# Tracing substitutions in a nanobody against LURP-one-related 7

The target is Protein LURP-one-related 7 from Arabidopsis thaliana.

Target sequence: MADSETPYHPDPEDLRRIPVDLFASKKLPGLSSGDLGFADSSEHLVFILRKSSSSLKSLLDSSGVPLFSISRLHNGVWELHKGDVEKRKDLVLTVKRTSKRFSKTESEVSFAGESSENLVIKGVPFQKSCTIYSQDSIVAQTSLMYKLRQIYVGRSKFRLTIFPGSIDHSLVVAMVAIFLQG

Starting nanobody, numbered sequentially along the chain: ELQLVESGGGLVQAGGSLTVSCAASGFTFDDYAMGWSRQAPGKERELVAGITSGDSTYYADTVKGRFTISRDNAKNTLYLQMNSLKPEDTAMYYCAADQYYDSSGWEYFDYWGQGTQVTVSG

Structure prediction before any mutation:
């Protein structure tokens, strides 16, 4: 239980009230070729996205343990299951593209089970633009860190900011990965 | 080895239409984000249109509504249909591809073609 008068040992709820940044890059320490890494501000890997094919990907933890598999079913429909791509378990959520107009895309996230809260994702996938909404509140948002014409030496990254809330960060990362693919 | 080869460029009158194509070998398109850029003489290269592996599209404001990007994964071919062409569209058009669509920007795509010239007169 959090106690506002004793700041020596903040509980997890207090830590979740501060936005969390994850930095996506293909070039991070410990990342295998072909993977996309999501790292904290100290460049420690937190999640890894690994492709099996254009229609099958795994989201892994920092130790390489499969958390979710991402399956593309149809144009604009994706499923997220627990576990590895070869031993998929329960369906967790479905992402369905609901609008596509020139560069702008909208998708709806539907969670499996009795929960009925749907999320909406809006943005421009090709430009790494993605904002996840719960009703009128922002759950997470991407921003570009690299200015297009100024630096050729380092590859730029995009930043994913996850705002305080009840949604698991691994689910947020999976939703972003799905949306930015398509 | 992965290669991209553009074709279909040529001379066209202002107001006309042209389709340029990009044939790929050595990989399958459905794993890649792809795009078209162009460079006119004396100008910087600019992104014209892009398509993600999930078929979401992007268009520069200068071509929005006039150009259409598409691809045929069975033929490993990327297309750019250009309508209502203007003299300002005159440029060398380049095809590019990148795995994942997770790179920092289009300038850093891993694979590029040699280009096809489009010239719009009038």
């Amino acid at each position: 239980m959090a106690d506002s008068e004793t700041p020596y040992h903040p509980d997890p709820e207090d830590l979740r009230r501060i936005p969390v940044d994850l930095f996506a890059s293909k070039k991070l320490p410990g990342l295998s070729s072909g993977d996309l890494g999501f790292a904290d501000s100290s460049e420690h890997l937190v999640f890894i996205l690994r492709k099996s094919s254009s229609s099958l990907k795994s989201l892994l933890d920092s130790s390489g343990v499969p958390l979710f598999s991402i399956s593309r079913l149809h144009n604009g429909v994706w499923e997220l299951h627990k576990g590895d791509v070869e031993k998929r378990k329960d369906l967790v959520l479905t992402v369905k593209r609901t609008s596509k107009r020139f560069s702008k895309t909208e998708s709806e996230v539907s969670f499996a089970g009795e929960s009925s809260e749907n999320l909406v994702i809006k943005g421009v996938p090709f430009q790494k633009s993605c904002t996840i909404y719960s009703q009128d509140s922002i759950v997470a948002q991407t921003s570009l860190m690299y200015k297009l014409r100024q630096i050729y030496v380092g590859r730029s990254k995009f930043r994913l900011t996850i705002f305080p809330g009840s949604i698991d960060h691994s689910l947020v990362v999976a939703m972003v990965a799905i949306f930015l693919q398509g | 080895e992965l290669q991209l080869v553009e074709s279909g460029g040529g001379l066209v009158q202002a107001g006309g239409s042209l389709t340029v194509s990009c044939a790929a070998s050595g990989f399958t398109f459905d794993d890649y984000a792809m795009g078209w850029s162009r460079q006119a003489p004396g100008k910087e290269r600019e992104l014209v249109a892009g398509i993600t592996s999930g078929d979401s599209t992007y268009y520069a404001d200068t071509v929005k509504g006039r150009f259409t990007i598409s691809r045929d994964n069975a033929k490993n071919t990327l297309y750019l249909q250009m309508n209502s062409l203007k003299p300002e569209d005159t440029a060398m058009y380049y095809c590019a591809a990148d795995q994942y669509y997770d790179s920092s920007g289009w300038e850093y795509f891993d694979y590029w073609g040699q280009g096809t010239q489009v010239t719009v007169s009038g």

Every structure and binding effect described here is computed rather than measured.

## Asp55Gly + Tyr100Leu + Tyr101Phe

In the nanobody's CDR2, the Asp55 backbone hydrogen-bonds to target Lys100. In CDR3, Tyr100 lies against target Lys26, Gly34 to Leu36 and Lys51, and Tyr101 against Phe126 and Lys128. Replacing all three comes out behind the starting reference in the prediction. No reliable pose emerges to explain why.

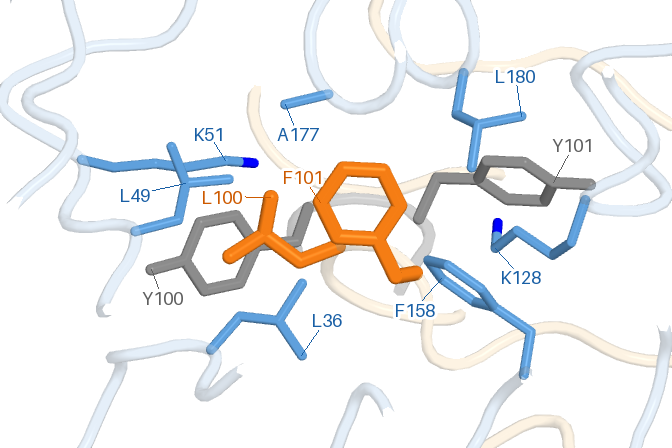
Tyr100Leu and Tyr101Phe, with old side chains gray, new ones orange and target residues, including Leu36, Lys51 and Lys128, blue. These views use one predicted model apiece and draw its polar contacts as dashes; the text goes by what most predictions agree on, which may be fewer bonds.

## Asp55Gly + Tyr100Trp + Trp106Tyr

This design trims Asp55, enlarges the Tyr100 ring beside target Leu36 and replaces CDR3's Trp106, which has no steady contact. It also falls behind, with a placement too uncertain to interpret.

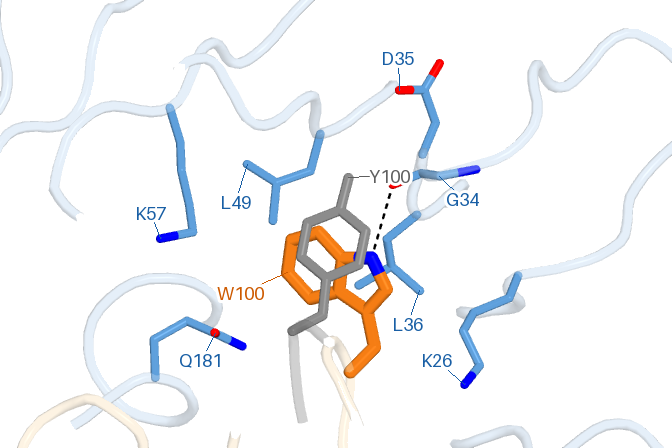
Tyr100Trp with target Lys26, Leu36 and Leu49.

## Asp55Gly + Tyr101Trp + Trp106Tyr

Here the same substitutions at 55 and 106 accompany a larger ring at 101, where tyrosine touches target Phe126 and Lys128. The prediction puts the design behind. Trp101 reaches a largely hydrophobic target patch including Leu36, Leu49, Phe158, Ala177 and Leu180, but Gly55 only grazes the target. Broader contact does not guarantee improvement.

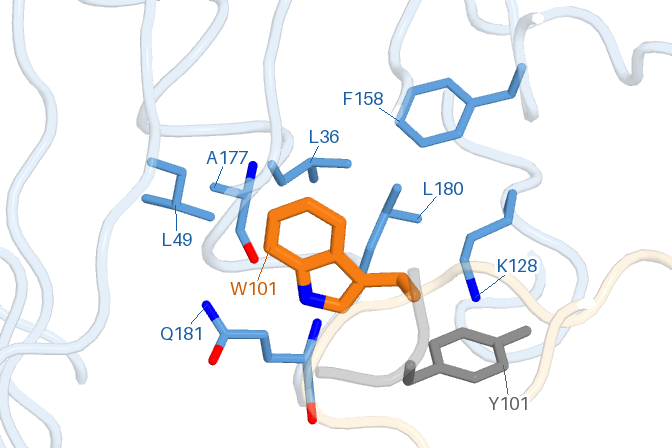
Tyr101Trp with target Leu36, Phe158 and Leu180.

## Asp55Gly + Trp106Tyr

Changing only Asp55, bonded to target Lys100, and the unengaged Trp106 again comes out behind. Gly55 keeps the backbone bond, so the contacts offer no explanation, but this pair evidently loses ground even without a new tryptophan.

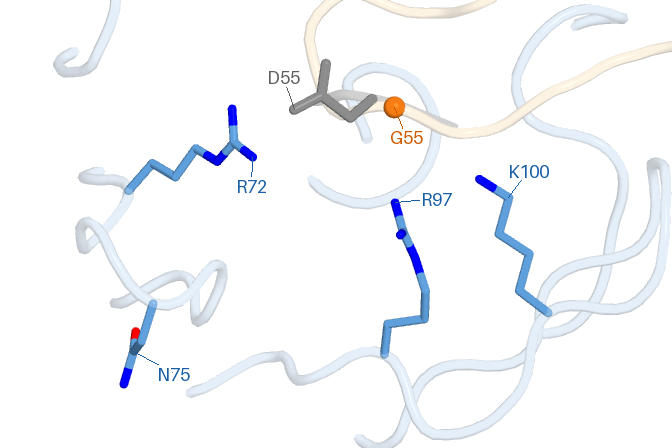
Asp55Gly with target Arg97 and Lys100.

## Asp102Gly

CDR3's Asp102 forms a salt bridge with target Lys26 and touches Leu36. Glycine comes out ahead in the prediction, and this design becomes the reference. The Gly102 backbone hydrogen-bonds to target Lys128, while neighbouring Tyr101 gains contact with target Leu36. Glycine's flexibility probably allows a loop arrangement worth more than the lost salt bridge.

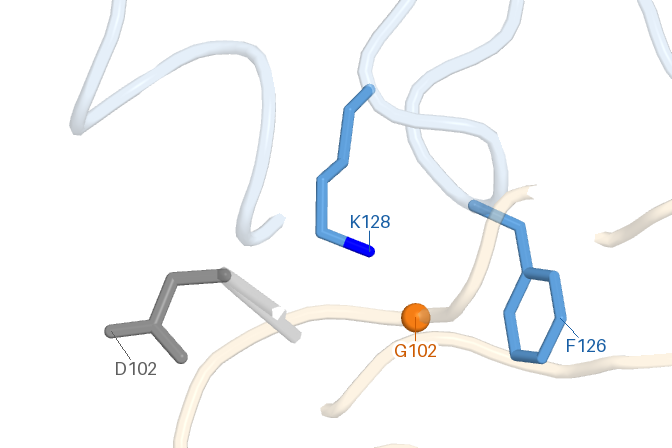
Asp102Gly with target Phe126 and Lys128, the old binder superposed on the new pose.

## Asp55Gly + Tyr100Phe + Gly102Asp

Asp55 and Gly102 bond through their backbones to target Lys100 and Lys128, respectively, while Tyr100 hydrogen-bonds to the target backbone at Gly34, Leu49 and Lys51. Substituting all three leaves the design far behind, without a dependable pose. Restoring aspartate is a likely cause, though losing the tyrosine hydroxyl could contribute.

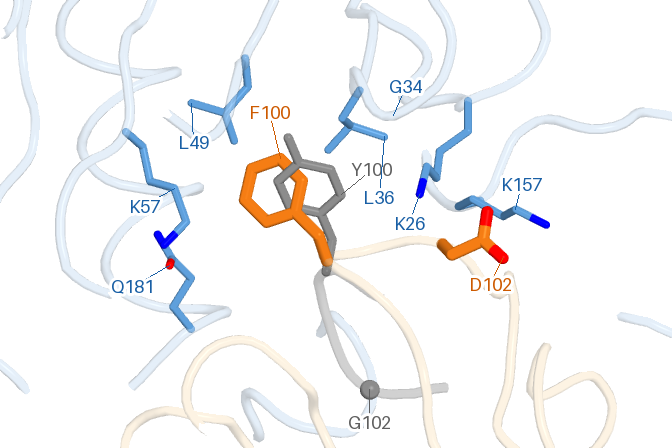
Tyr100Phe and Gly102Asp with target Lys26, Gly34 and Leu49.

## Ser104Asp

Ser104 in CDR3 rests against target Leu144. With aspartate there, the design comes out behind. Asp104 merely brushes target Phe126, and distant contacts shift: binder Asp31 gains a hydrogen bond to target Ser54 but loses its salt bridge to Lys51. A charge may be unwelcome beside leucine.

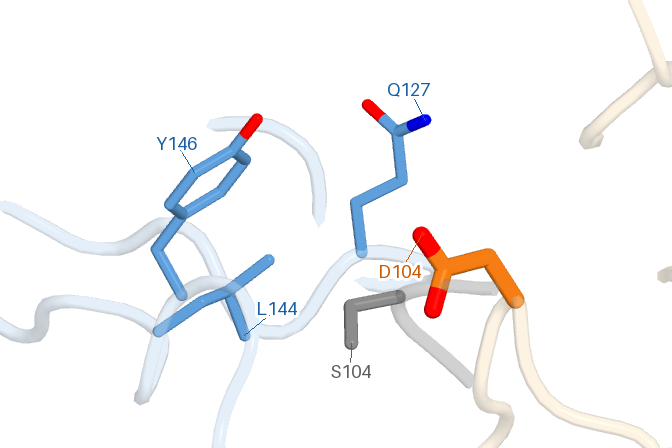
Ser104Asp with target Gln127, Leu144 and Tyr146.

## Asp55Gly + Tyr101Phe

In the reference, Asp55 still bonds to target Lys100, and Tyr101 touches target Leu36, Leu180 and Gln181. This pair moves ahead in the prediction, and both substitutions are carried forward. Gly55 preserves the backbone bond, while Phe101 adds target Lys128, Phe158 and Ala177 to the ring's contacts. Dropping the hydroxyl plausibly suits this mostly nonpolar patch, although neither substitution is tested alone.

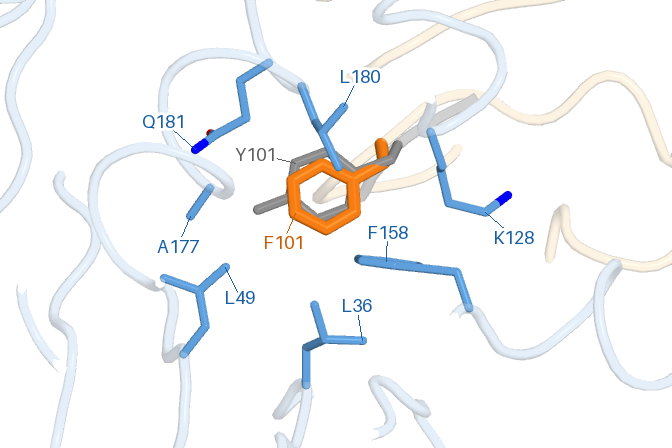
Tyr101Phe with target Leu36, Phe158, Ala177 and Leu180.

## Ala33Thr + Gly102Asp

Ala33 in CDR1 has no lasting target contact, whereas Gly102 bonds to target Lys128. Changing both puts the design far behind. No convincing pose remains to show what either substitution does.

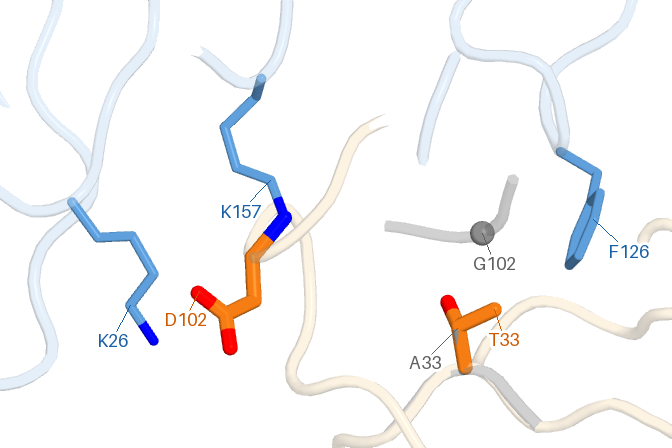
Ala33Thr and Gly102Asp with target Lys26, Phe126 and Lys157, the old binder superposed on the new pose.

## Gly102Asp

Now only Gly102, the partner of target Lys128, changes. This too comes out far behind, with no settled pose, so aspartate alone suffices for a large loss, probably by disturbing the loop's shape. The sequence differs from the first design only at 100, so that earlier setback cannot simply be blamed on Leu100.

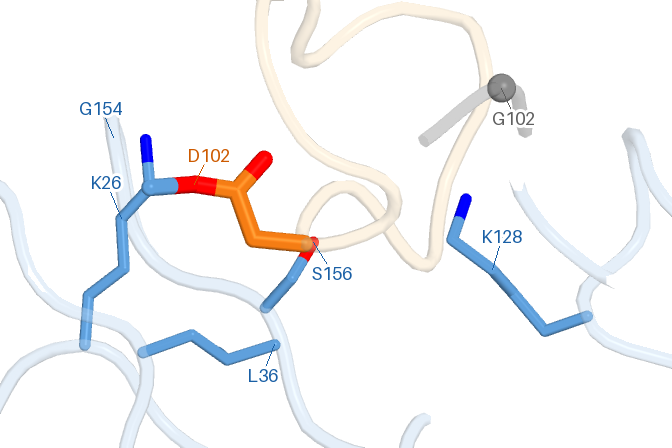
Gly102Asp with target Lys26, Leu36 and Lys128, the old binder superposed on the new pose.

## Phe27Arg + Gly35Ala + Ser53Glu + Tyr100Trp + Glu107Ser

CDR1's Phe27 and Gly35 make no steady contact. Ser53 in CDR2 hydrogen-bonds to target Arg72 and Gln181, Tyr100 lies against target Leu36 and Leu49, and CDR3's Glu107 pairs with target Arg155. Together the five substitutions come out ahead, giving a new reference.

Glu53 forms salt bridges with target Lys57 and Arg72. Trp100 extends to target Lys26 and Arg50, keeping the hydrogen bond to Gly34 but losing those to Leu49 and Lys51. Ala35 only skims target Phe126, and Arg27 and Ser107 have no stable partner. Charge pairing at 53 and the broader ring at 100 are plausible contributors, but the credit cannot be divided.

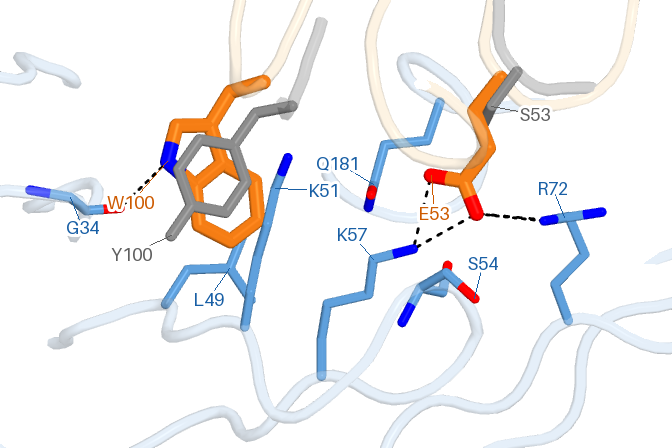
Tyr100Trp and Ser53Glu with target Gly34, Leu49, Lys57 and Arg72.

## Ser104Glu + Ser107Thr

Ser104 now touches target Gln127, while Ser107 is free. Replacing both leaves the prediction about level with the reference. Glu104 bonds to the backbone of target Met145 and contacts Lys157, and Thr107 bonds to target Arg149. Binder Ser103 loses its backbone bond to target Phe126, perhaps offsetting these gains.

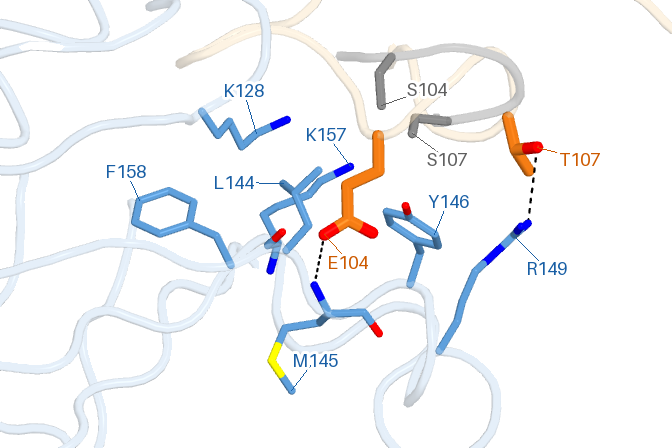
Ser104Glu and Ser107Thr with target Met145, Arg149 and Lys157.

## Ser103Asp + Ser107Gln

This design replaces Ser103, bonded backbone to backbone with target Phe126, and the unengaged Ser107. It comes out roughly even. Asp103 trades that bond for a salt bridge to target Lys128 and a hydrogen bond to Ser156, while Gln107 finds no partner. Losses elsewhere, including framework Leu47's contact with target Phe126, may cancel any benefit.

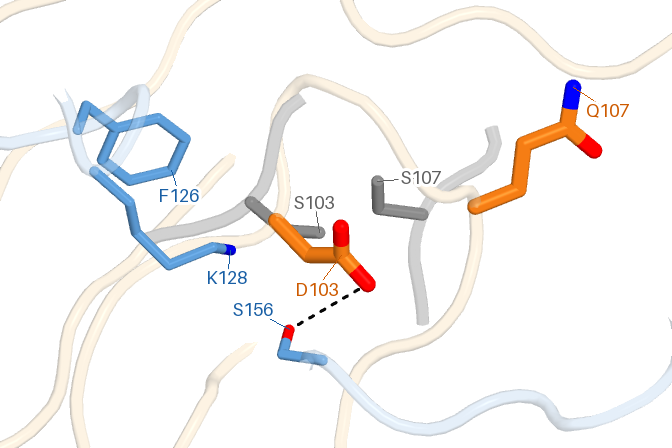
Ser103Asp and Ser107Gln with target Phe126, Lys128 and Ser156.

## Ser103Glu

Changing only Ser103, beside target Phe126, leaves the prediction essentially unmoved. Glu103 keeps the backbone bond and adds a salt bridge to target Lys128 and hydrogen bonds to Gln127 and Ser156. These may only repay the cost of stripping water from the carboxylate.

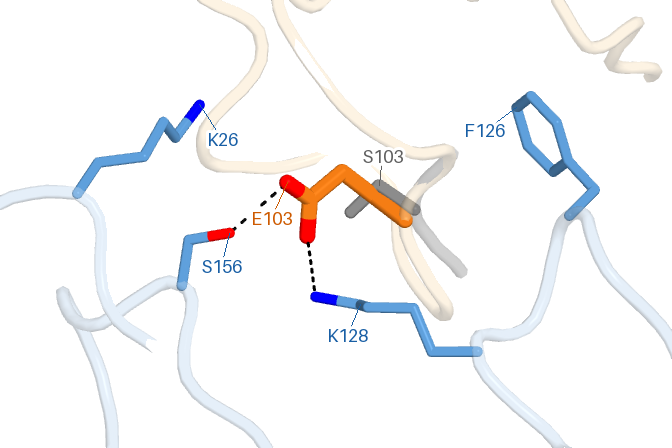
Ser103Glu with target Phe126, Lys128 and Ser156.

## Ser103Glu + Ser107Glu

Ser103, with its bond to target Phe126, and the free Ser107 both become glutamate. The design again draws about level. Glu103 pairs with target Lys128, but binder Gly102 loses its bond to that lysine and Glu107 makes no steady contact, suggesting an exchange with no net gain.

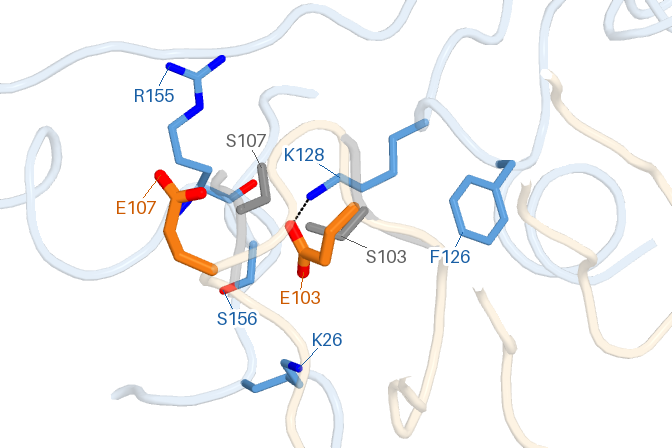
Ser103Glu and Ser107Glu with target Lys128, Arg155 and Ser156.

## What the target wants from a binder

The best design, far ahead of the start in the prediction and with a confidently modelled interface, carries Phe27Arg + Gly35Ala + Ser53Glu + Asp55Gly + Tyr100Trp + Tyr101Phe + Asp102Gly + Glu107Ser.

Its sequence: ELQLVESGGGLVQAGGSLTVSCAASGRTFDDYAMAWSRQAPGKERELVAGITEGGSTYYADTVKGRFTISRDNAKNTLYLQMNSLKPEDTAMYYCAADQWFGSSGWSYFDYWGQGTQVTVSG

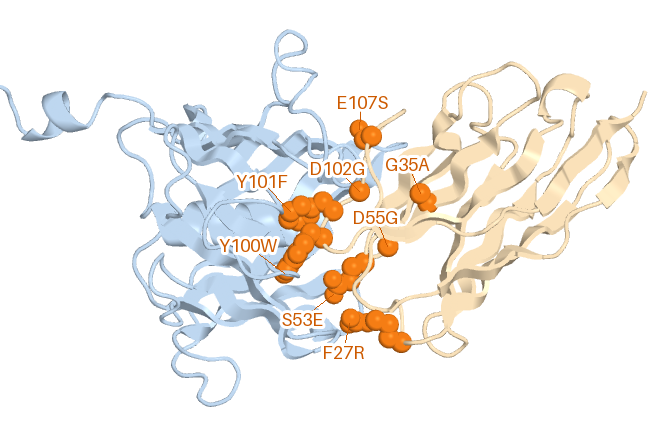
The final complex, with the target pale blue, the binder pale orange and side chains differing from the start as orange spheres.

The predictions favor a CDR3 with two aromatic rings followed by glycine: a broad ring at 100 against target Leu36, Leu49 and Lys51, and phenylalanine at 101 against target Phe158, Ala177 and Leu180. Gly102 has the firmest support, since both ring substitutions advance only alongside other changes.

Around this core, the favored design meets positive charges with acids: binder Asp31 pairs with target Lys51, Glu53 with target Lys57 and Arg72, and Asp98 and Asp110 with target Lys26. Binder Leu47, Thr52, Tyr58 and Phe109 gather around target Phe126, while the small Gly54 and Ser56 hydrogen-bond to target Arg97.

The predictions disfavor aspartate at 102 above all, and also aspartate at 104 and the pair Asp55Gly + Trp106Tyr. Extra polar contacts from positions 103 and 107 bring no clear gain in predicted binding.